Researcher: The binder covers a surface of strands and loops, with exposed aromatic side chains, on a DUF4265 domain-containing protein from Betaproteobacteria.

The target is: MEERTELAAHHHVGVAVDGATAGGVELVPAQPQTDGNWLLLRSPLYALQLAAGDTIRLADNEAGAFEVIARGGNVAVHFFLAESESDDLQATASAVNRLAPEIARLGGRLDGQTAGLIVYTVPVKAGFSAIENVLAAAVSEFPGAQWQYANVYDTTTGEPLRWWE

The starting design, an 84-residue minibinder, is: MPRRWSRGQRRARRRLARRVRRIDRVIRRAAARGEDGLLPVLPDGRVEVLRPATPEEKRRPRVVDSDELDDLPTFRVPALPPRR

This is the structural model for those sequences.
């Protein structure tokens, strides 16, 4: 998956982050589409319910509010190192390097990182069992690590969103 | 099919929420001092730090051209808030 290398990010769009103050947004690289829609080029670090490849429309009347118009076929994975490593950029870079081959085998890629938090984008066609096996092995290798999908579950009901079906 | 929203994933979700709240507090305190948020100027355009919305941004969708990133108001914020 080399689309980000071929697409220069010319724009960023602000999307709402759950738990931020009113009006707080995350700027996410995006490409304009026809009809005023935006193609997300990377999975967000903090915003939920989104992944690279999704097409969204921004609301006109509320900062950061968005509607997903079409899914791009990717899951976004947030991988946290242990709490003791939350400020450790070197530990984060080491984990990125160590996990890169396993993520690549899934057809995935690194979309973001900051100290103690890594964001991977993985095609859903890799299969949830394969993705979860890789992540379970990663947690075993990095004691105290925790991970979640950003865009797989309804945050109210806890049920799968099923957009991949 | 994915499994049900696992206990481990819910823990990670709460950890994300805590980080967001900490960063948000740092940014709000900086804004109260008249400081604007720092937008990460990264070659790939990733946003690393949340910032307070400007009054204009509160009224309309936020779009920033990549050519305009260097012109936005900025201030320095530590990479992350201190851990608890």
């Amino acid at each position: 998956m080399e689309e980000r290398t071929e697409l220069a990010a010319h724009h960023h769009v602000g999307v709402a982050v759950d738990g931020a103050t009113a009006g707080g947004v995350e700027l996410v690289p995006a490409q304009p589409q026809t009809d005023g829609n935006w193609l997300l080029l990377r999975s967000p670090l903090y915003a939920l319910q989104l992944a690279a490849g999704d097409t969204i429309r921004l609301a006109d009347n509320e900062a950061g509010a968005f509607e997903v118009i079409a899914r791009g076929g990717n899951v976004a994975v947030h991988f946290f190192l242990a709490e003791s490593e939350s400020d450790d950029l070197q530990a984060t870079a080491s984990a990125v390097n160590r996990l890169a081959p396993e993520i690549a085998r899934l057809g995935g890629r690194l979309d973001g990182q900051t100290a103690g938090l890594i964001v991977y984008t993985v095609p859903v066609k890799a299969g949830f069992s394969a993705i979860e096996n890789v992540l379970a092995a990663a947690v075993s290798e990095f004691p105290g690590a925790q991970w979640q999908y950003a865009n797989v579950y309804d945050t109210t009901t806890g049920e799968p969103l099923r957009w991949w079906e | 099919m994915p499994r049900r929203w696992s206990r481990g994933q819910r823990r990670a979700r709460r950890r994300l929420a805590r980080r967001v709240r900490r960063i948000d507090r740092v940014i709000r305190r900086a804004a109260a001092r008249g400081e604007d948020g720092l937008l990460p100027v990264l070659p790939d355009g990733r946003v690393e730090v949340l910032r307070p919305a400007t009054p204009e941004e509160k009224r309309r969708p936020r779009v920033v051209d990549s050519d305009e990133l260097d012109d936005l108001p900025t201030f320095r914020v530590p990479a992350l808030p201190p851990r608890r």

Modeller: The complexes are computer models, so every structure and binding outcome here is a prediction, not a measurement.

Researcher: Binder Asp24, in the first helix, touches target Ala20 and hydrogen-bonds to Thr21. Binder Arg62, in a loop, pairs backbones with target Gly14 and touches Val25. Is attachment predicted to improve with p.Asp24Gln and p.Arg62Lys together?

Modeller: No, it is predicted to be far poorer. No reliable pose emerges, and this variant alone cannot separate the replacements.

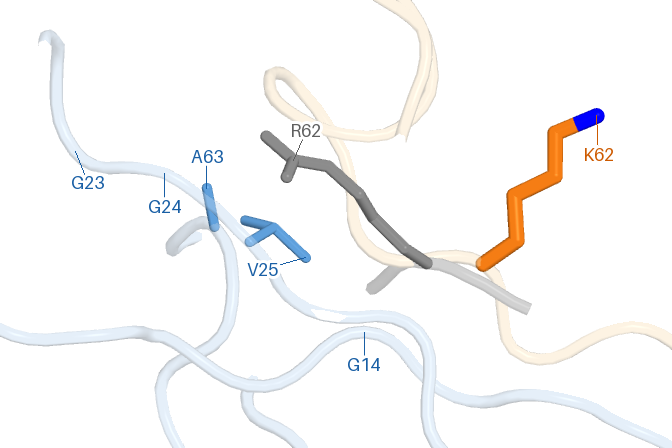
The p.Arg62Lys site near target Gly14 and Val25, with the old side chain gray, the new one orange and target residues blue. Each close-up shows one of several predicted models, with close polar atoms joined by dashes; the text goes by what most predictions agree on, which may be fewer bonds.

Researcher: Would p.Asp24Gln alone, at that Thr21 contact, bind more weakly or strongly than the start?

Modeller: Much more weakly, the prediction says, again without a dependable pose. Short, charged aspartate probably fits Thr21's hydroxyl and backbone in a way that longer, neutral glutamine cannot.

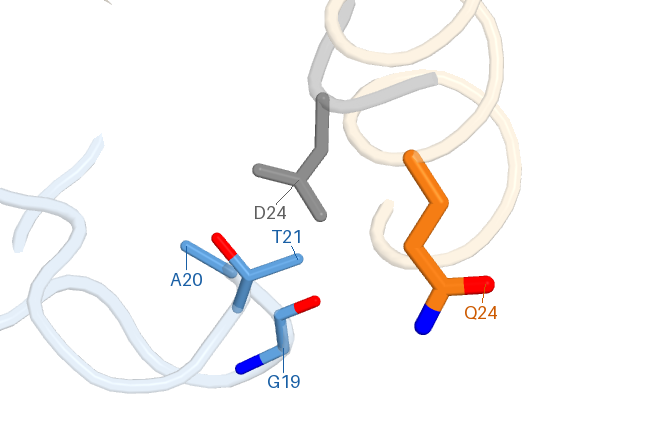
The p.Asp24Gln variant overlaid on the earlier pose, beside target Ala20 and Thr21.

Researcher: Binder Arg51, on the second strand, grazes target Gly24, Val25 and Leu27. Does p.Arg51Gln reduce modelled binding?

Modeller: No, predicted binding holds. Glutamine brushes target residues 22 to 25, suggesting a peripheral position that needs no charge. The start remains the working design.

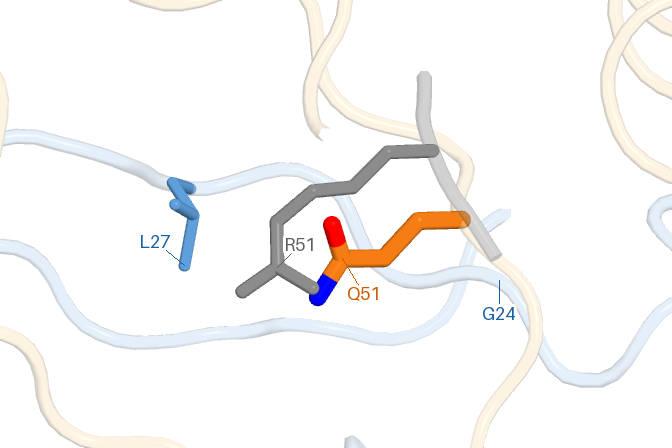
The p.Arg51Gln site with target Gly24 and Leu27.

Researcher: Neighbouring binder Leu50 rests on target Val17 and Val25. Is p.Leu50Gln an upgrade?

Modeller: No, it's a large predicted downgrade, with no trustworthy pose. Burying a polar amide against valines probably costs hydration without offering hydrogen bonds in return.

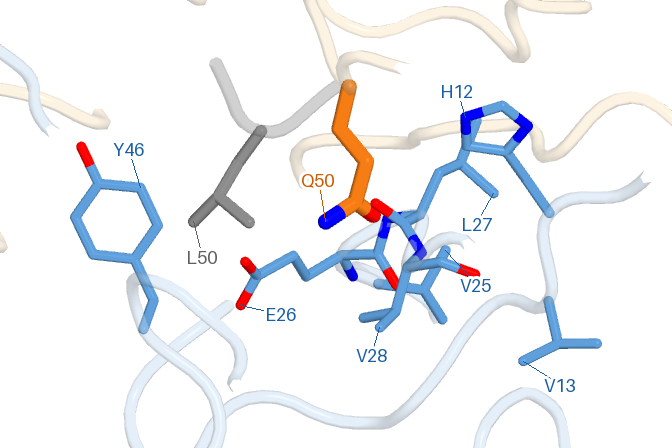
The p.Leu50Gln variant overlaid on the earlier pose, near target Val25, Leu27 and Tyr46.

Researcher: Binder loop residue Arg60 skims target Asp60 and Ala63. With p.Arg60Ile, is binding predicted to drop?

Modeller: No, it's predicted to stay level, and we keep arginine. Isoleucine also skims target Asp60, so the opposite charges apparently contribute little.

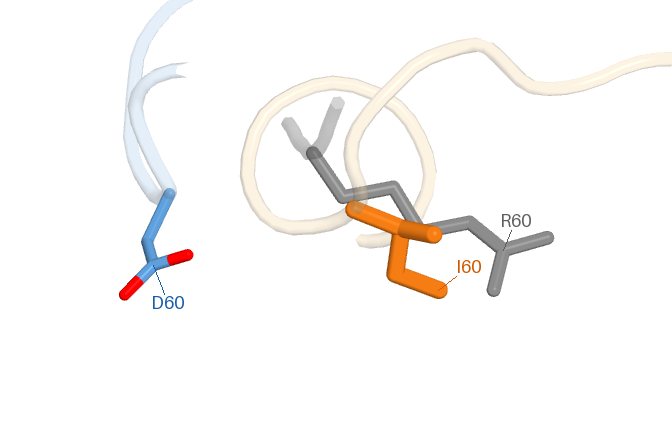
The p.Arg60Ile site with target Asp60.

Researcher: Binder Arg3, in the opening loop, hydrogen-bonds through its backbone to target Tyr153. Does p.Arg3Lys attach better?

Modeller: No, about as before in the prediction. Lysine keeps that bond and touches target Glu132. Backbone bonds can often survive a side-chain swap.

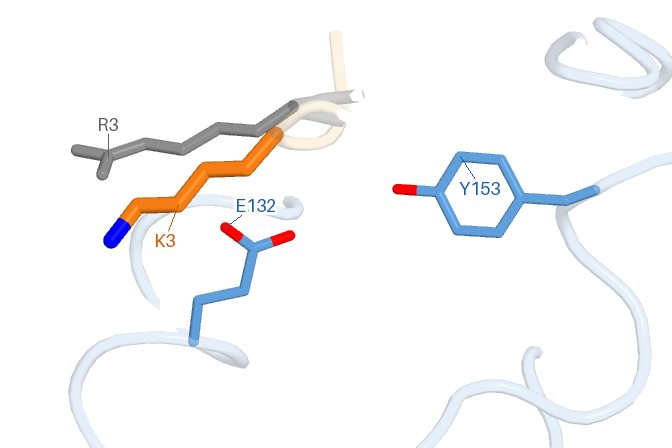
The p.Arg3Lys site with target Glu132 and Tyr153.

Researcher: Binder Met1 lies against target Pro160 and Arg162, while loop residue Leu80 grazes target Asp87. Would p.Met1Lys with p.Leu80Phe bind more weakly or strongly?

Modeller: Probably neither; the predictions are roughly equal. Lysine puts like charge near target Arg162, and phenylalanine finds no steady partner. A new backbone bond between binder Arg60 and target Asp60 might compensate. The working design is unchanged.

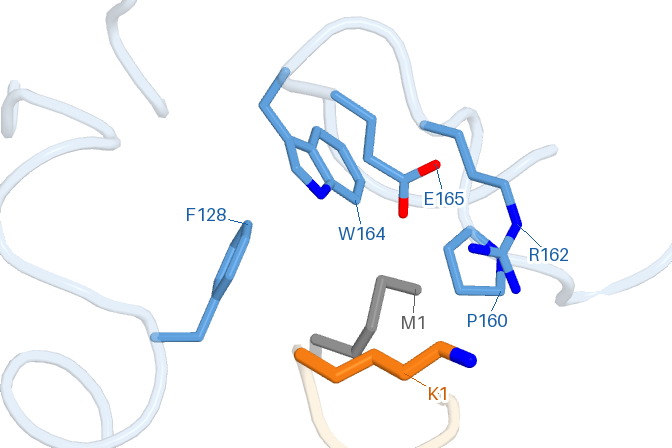
The p.Met1Lys site near target Pro160, Arg162 and Trp164.

Researcher: Binder Leu16, in the first helix, nestles among target Tyr46, Leu48, His78 and Phe80. Does p.Leu16Met reduce binding?

Modeller: No, modelled binding holds. Methionine trades target Leu48 for Leu117 and keeps the rest, so this patch seems to accept either hydrophobic shape. Leucine stays.

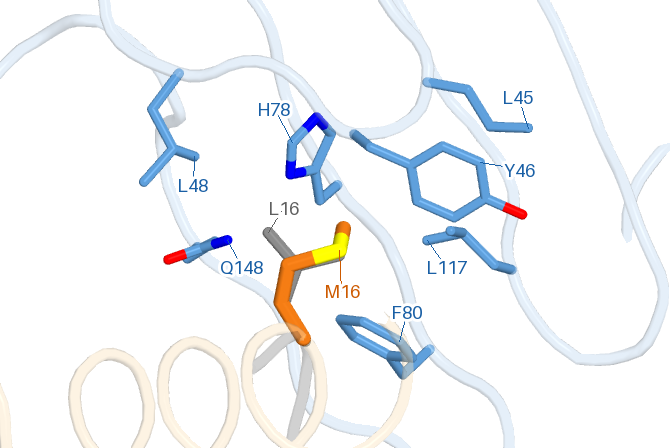
The p.Leu16Met site among target Tyr46, Leu48, His78, Phe80 and Leu117.

Researcher: Binder Arg46, on the second strand, has no lasting target contact. Is p.Arg46Leu an upgrade?

Modeller: No, it's predicted to be a sideways move. Leucine only brushes target Gln113, probably burying too little surface to matter.

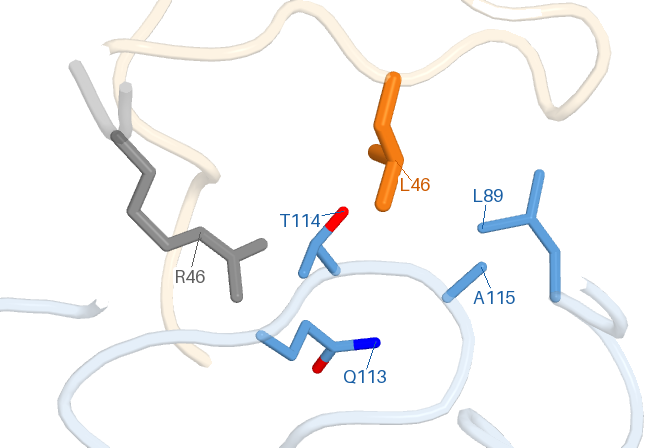
The p.Arg46Leu site, with the old binder overlaid on the new pose, near target Gln113 and Thr114.

Researcher: Back to binder Arg62, by target Gly14 and Val25. Assume p.Arg62Asn is introduced. Is binding predicted to drop?

Modeller: No, it's predicted to rise, and this becomes the working design. Asparagine keeps the Gly14 pairing and hydrogen-bonds to target Asn61's backbone. The pose shifts: binder Ala12 and Arg19 gain target Phe80, and Arg19 also reaches Leu117, while binder Leu50 leaves target Val17 and binder Pro61 leaves target Leu58 and Asp60. The short amide may let the binder settle more favorably.

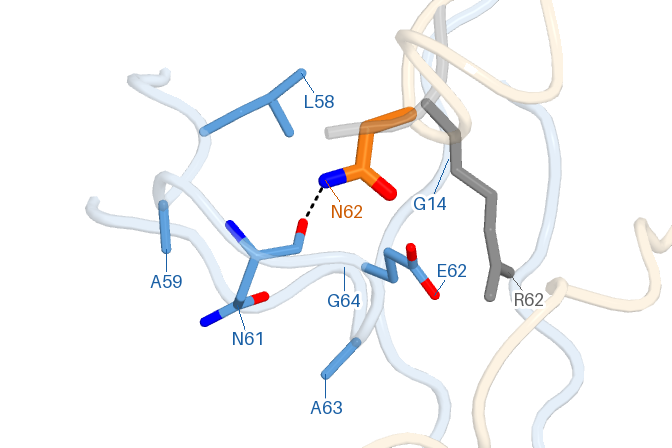
The p.Arg62Asn site with target Gly14, Ala59, Asn61 and Glu62.

Researcher: In the binder's loops, Asp67 touches target His10, and Val77 has no steady partner. Do p.Asp67Glu and p.Val77Phe together improve attachment?

Modeller: No, predicted attachment is far worse, with no credible pose. Longer glutamate might fit poorly at target His10, but either replacement could be responsible. Neither is kept.

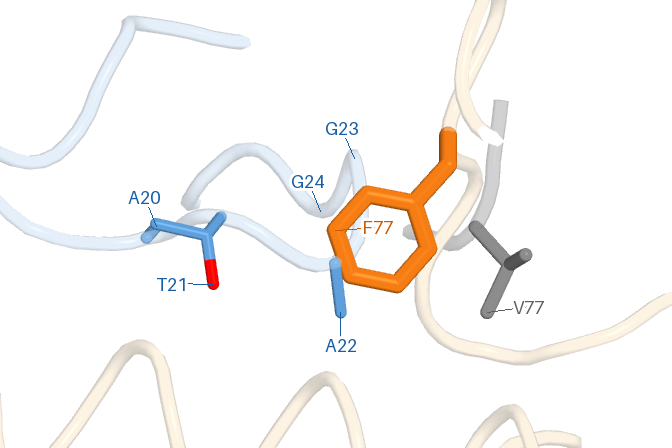
The p.Val77Phe site overlaid on the earlier pose, near target Ala22, Gly23 and Gly24.

Researcher: Binder helix residue Arg18 forms a salt bridge with target Glu83, and loop residue Asp44 grazes target Leu89, Thr114 and Ala115. Would p.Arg18Lys with p.Asp44Glu bind more weakly or strongly?

Modeller: Far more weakly, by prediction, and the pose is unresolved. Both preserve charge, so reach or hydrogen-bond geometry may matter, though we cannot tell at which position.

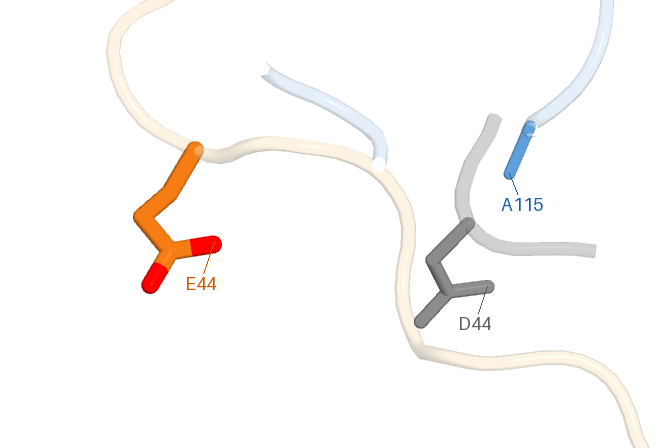
The p.Asp44Glu site overlaid on the earlier pose, beside target Ala115.

Researcher: Neither binder Pro40, on the first strand, nor Val77 steadily touches the target. Does p.Pro40Arg with p.Val77Phe reduce binding?

Modeller: No, it greatly increases predicted binding, and both join Asn62 in the working design. Arginine has no steady target contact, and phenylalanine only brushes target Gly23 and Gly24. Binder Pro73 gains target Tyr46, while binder Arg19 loses it, and binder Ser66 loses its backbone pairing with target His10. These contacts don't explain the gain. Removing proline might let the strand hydrogen-bond more regularly, but neither replacement is isolated. Phenylalanine evidently can be accommodated, which casts some suspicion on p.Asp67Glu.

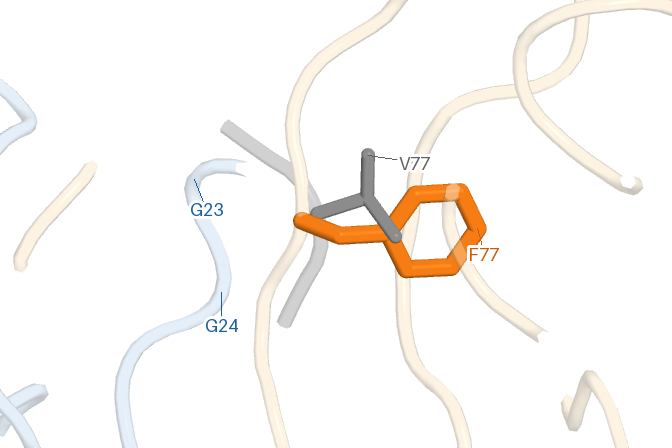
The p.Val77Phe site with target Gly23 and Gly24.

Researcher: Binder Ala12, in the first helix, sits against target Phe80, Gln146, Trp147 and Gln148. Is p.Ala12Glu an upgrade?

Modeller: No, the prediction is a sideways move, so alanine stays. Glutamate keeps those partners, but binder Gln9, Arg11 and Arg13 lose packing on that target strand, perhaps offsetting any benefit from its size.

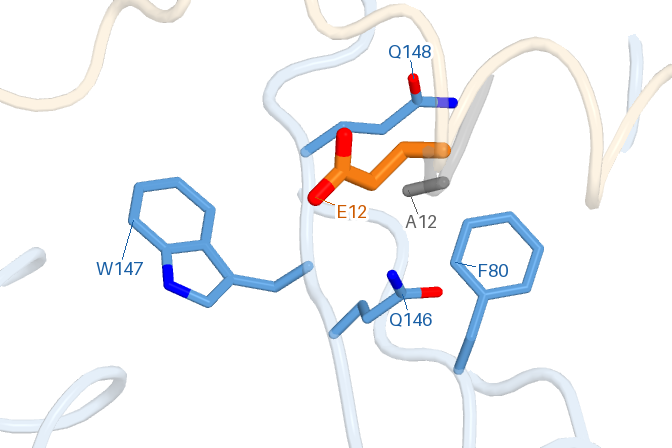
The p.Ala12Glu site with target Phe80, Gln146, Trp147 and Gln148.

Researcher: On the same helix, binder Arg15 touches target Phe80, forms a salt bridge with Glu83, and hydrogen-bonds to Leu81, Ser86 and Gln146. With p.Arg15Phe, is binding predicted to drop?

Modeller: No, it's predicted to stay level, and the replacement is not kept. Phenylalanine lies against target Phe80 and Gln146. Aromatic packing may make up for the lost polar bonds, which compete with water anyway.

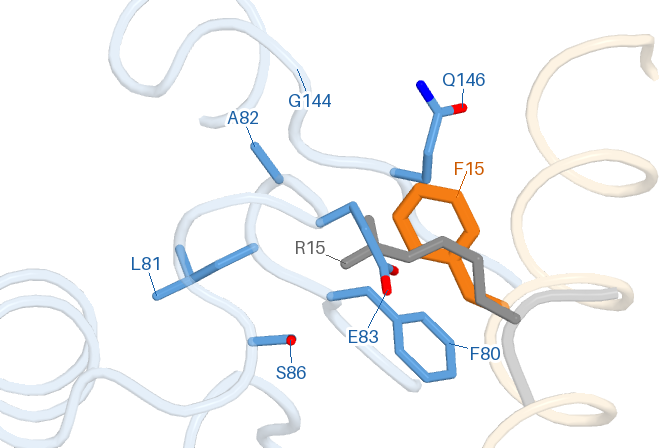
The p.Arg15Phe site with target Phe80, Glu83, Ser86 and Gln146.

Researcher: Which design is best overall, and what does this target want?

Modeller: The one carrying p.Pro40Arg, p.Arg62Asn and p.Val77Phe, predicted to bind far better than the start: MPRRWSRGQRRARRRLARRVRRIDRVIRRAAARGEDGLLRVLPDGRVEVLRPATPEEKRRPNVVDSDELDDLPTFRFPALPPRR

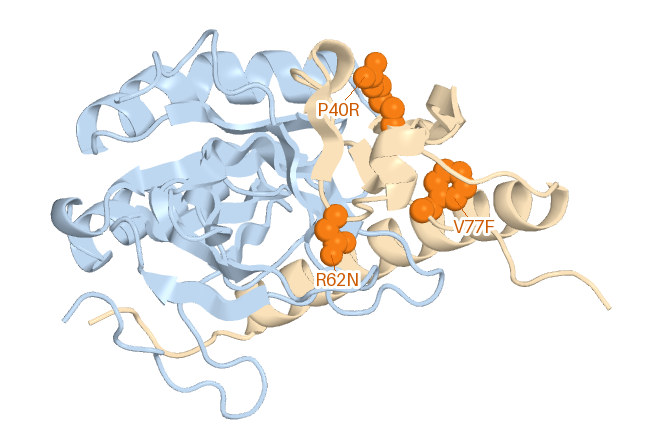
The final complex, with the target pale blue, the binder pale orange and side chains differing from the start as orange spheres.

The predictions favor a binder helix with leucine or methionine at 16 against target Tyr46 and Phe80, and aspartate at 24 bonding to target Thr21. Binder position 15 takes arginine or phenylalanine, and 12 takes alanine or glutamate. Backbone pairing also carries the final modelled interface, joining binder Asn62, Val64, Thr74 and Arg76 to target Gly14, His12, Leu27 and Val25, respectively.

They favor a short amide at binder position 62, and Arg40 with Phe77 as a pair, while tolerating the changes at 3, 46, 51 and 60. They argue against glutamine at 24 or, in the starting pose, at 50. They also favor keeping binder Arg18, Asp44 and Asp67, although those are only tested in paired replacements: preserving charge does not guarantee preserving the predicted fit.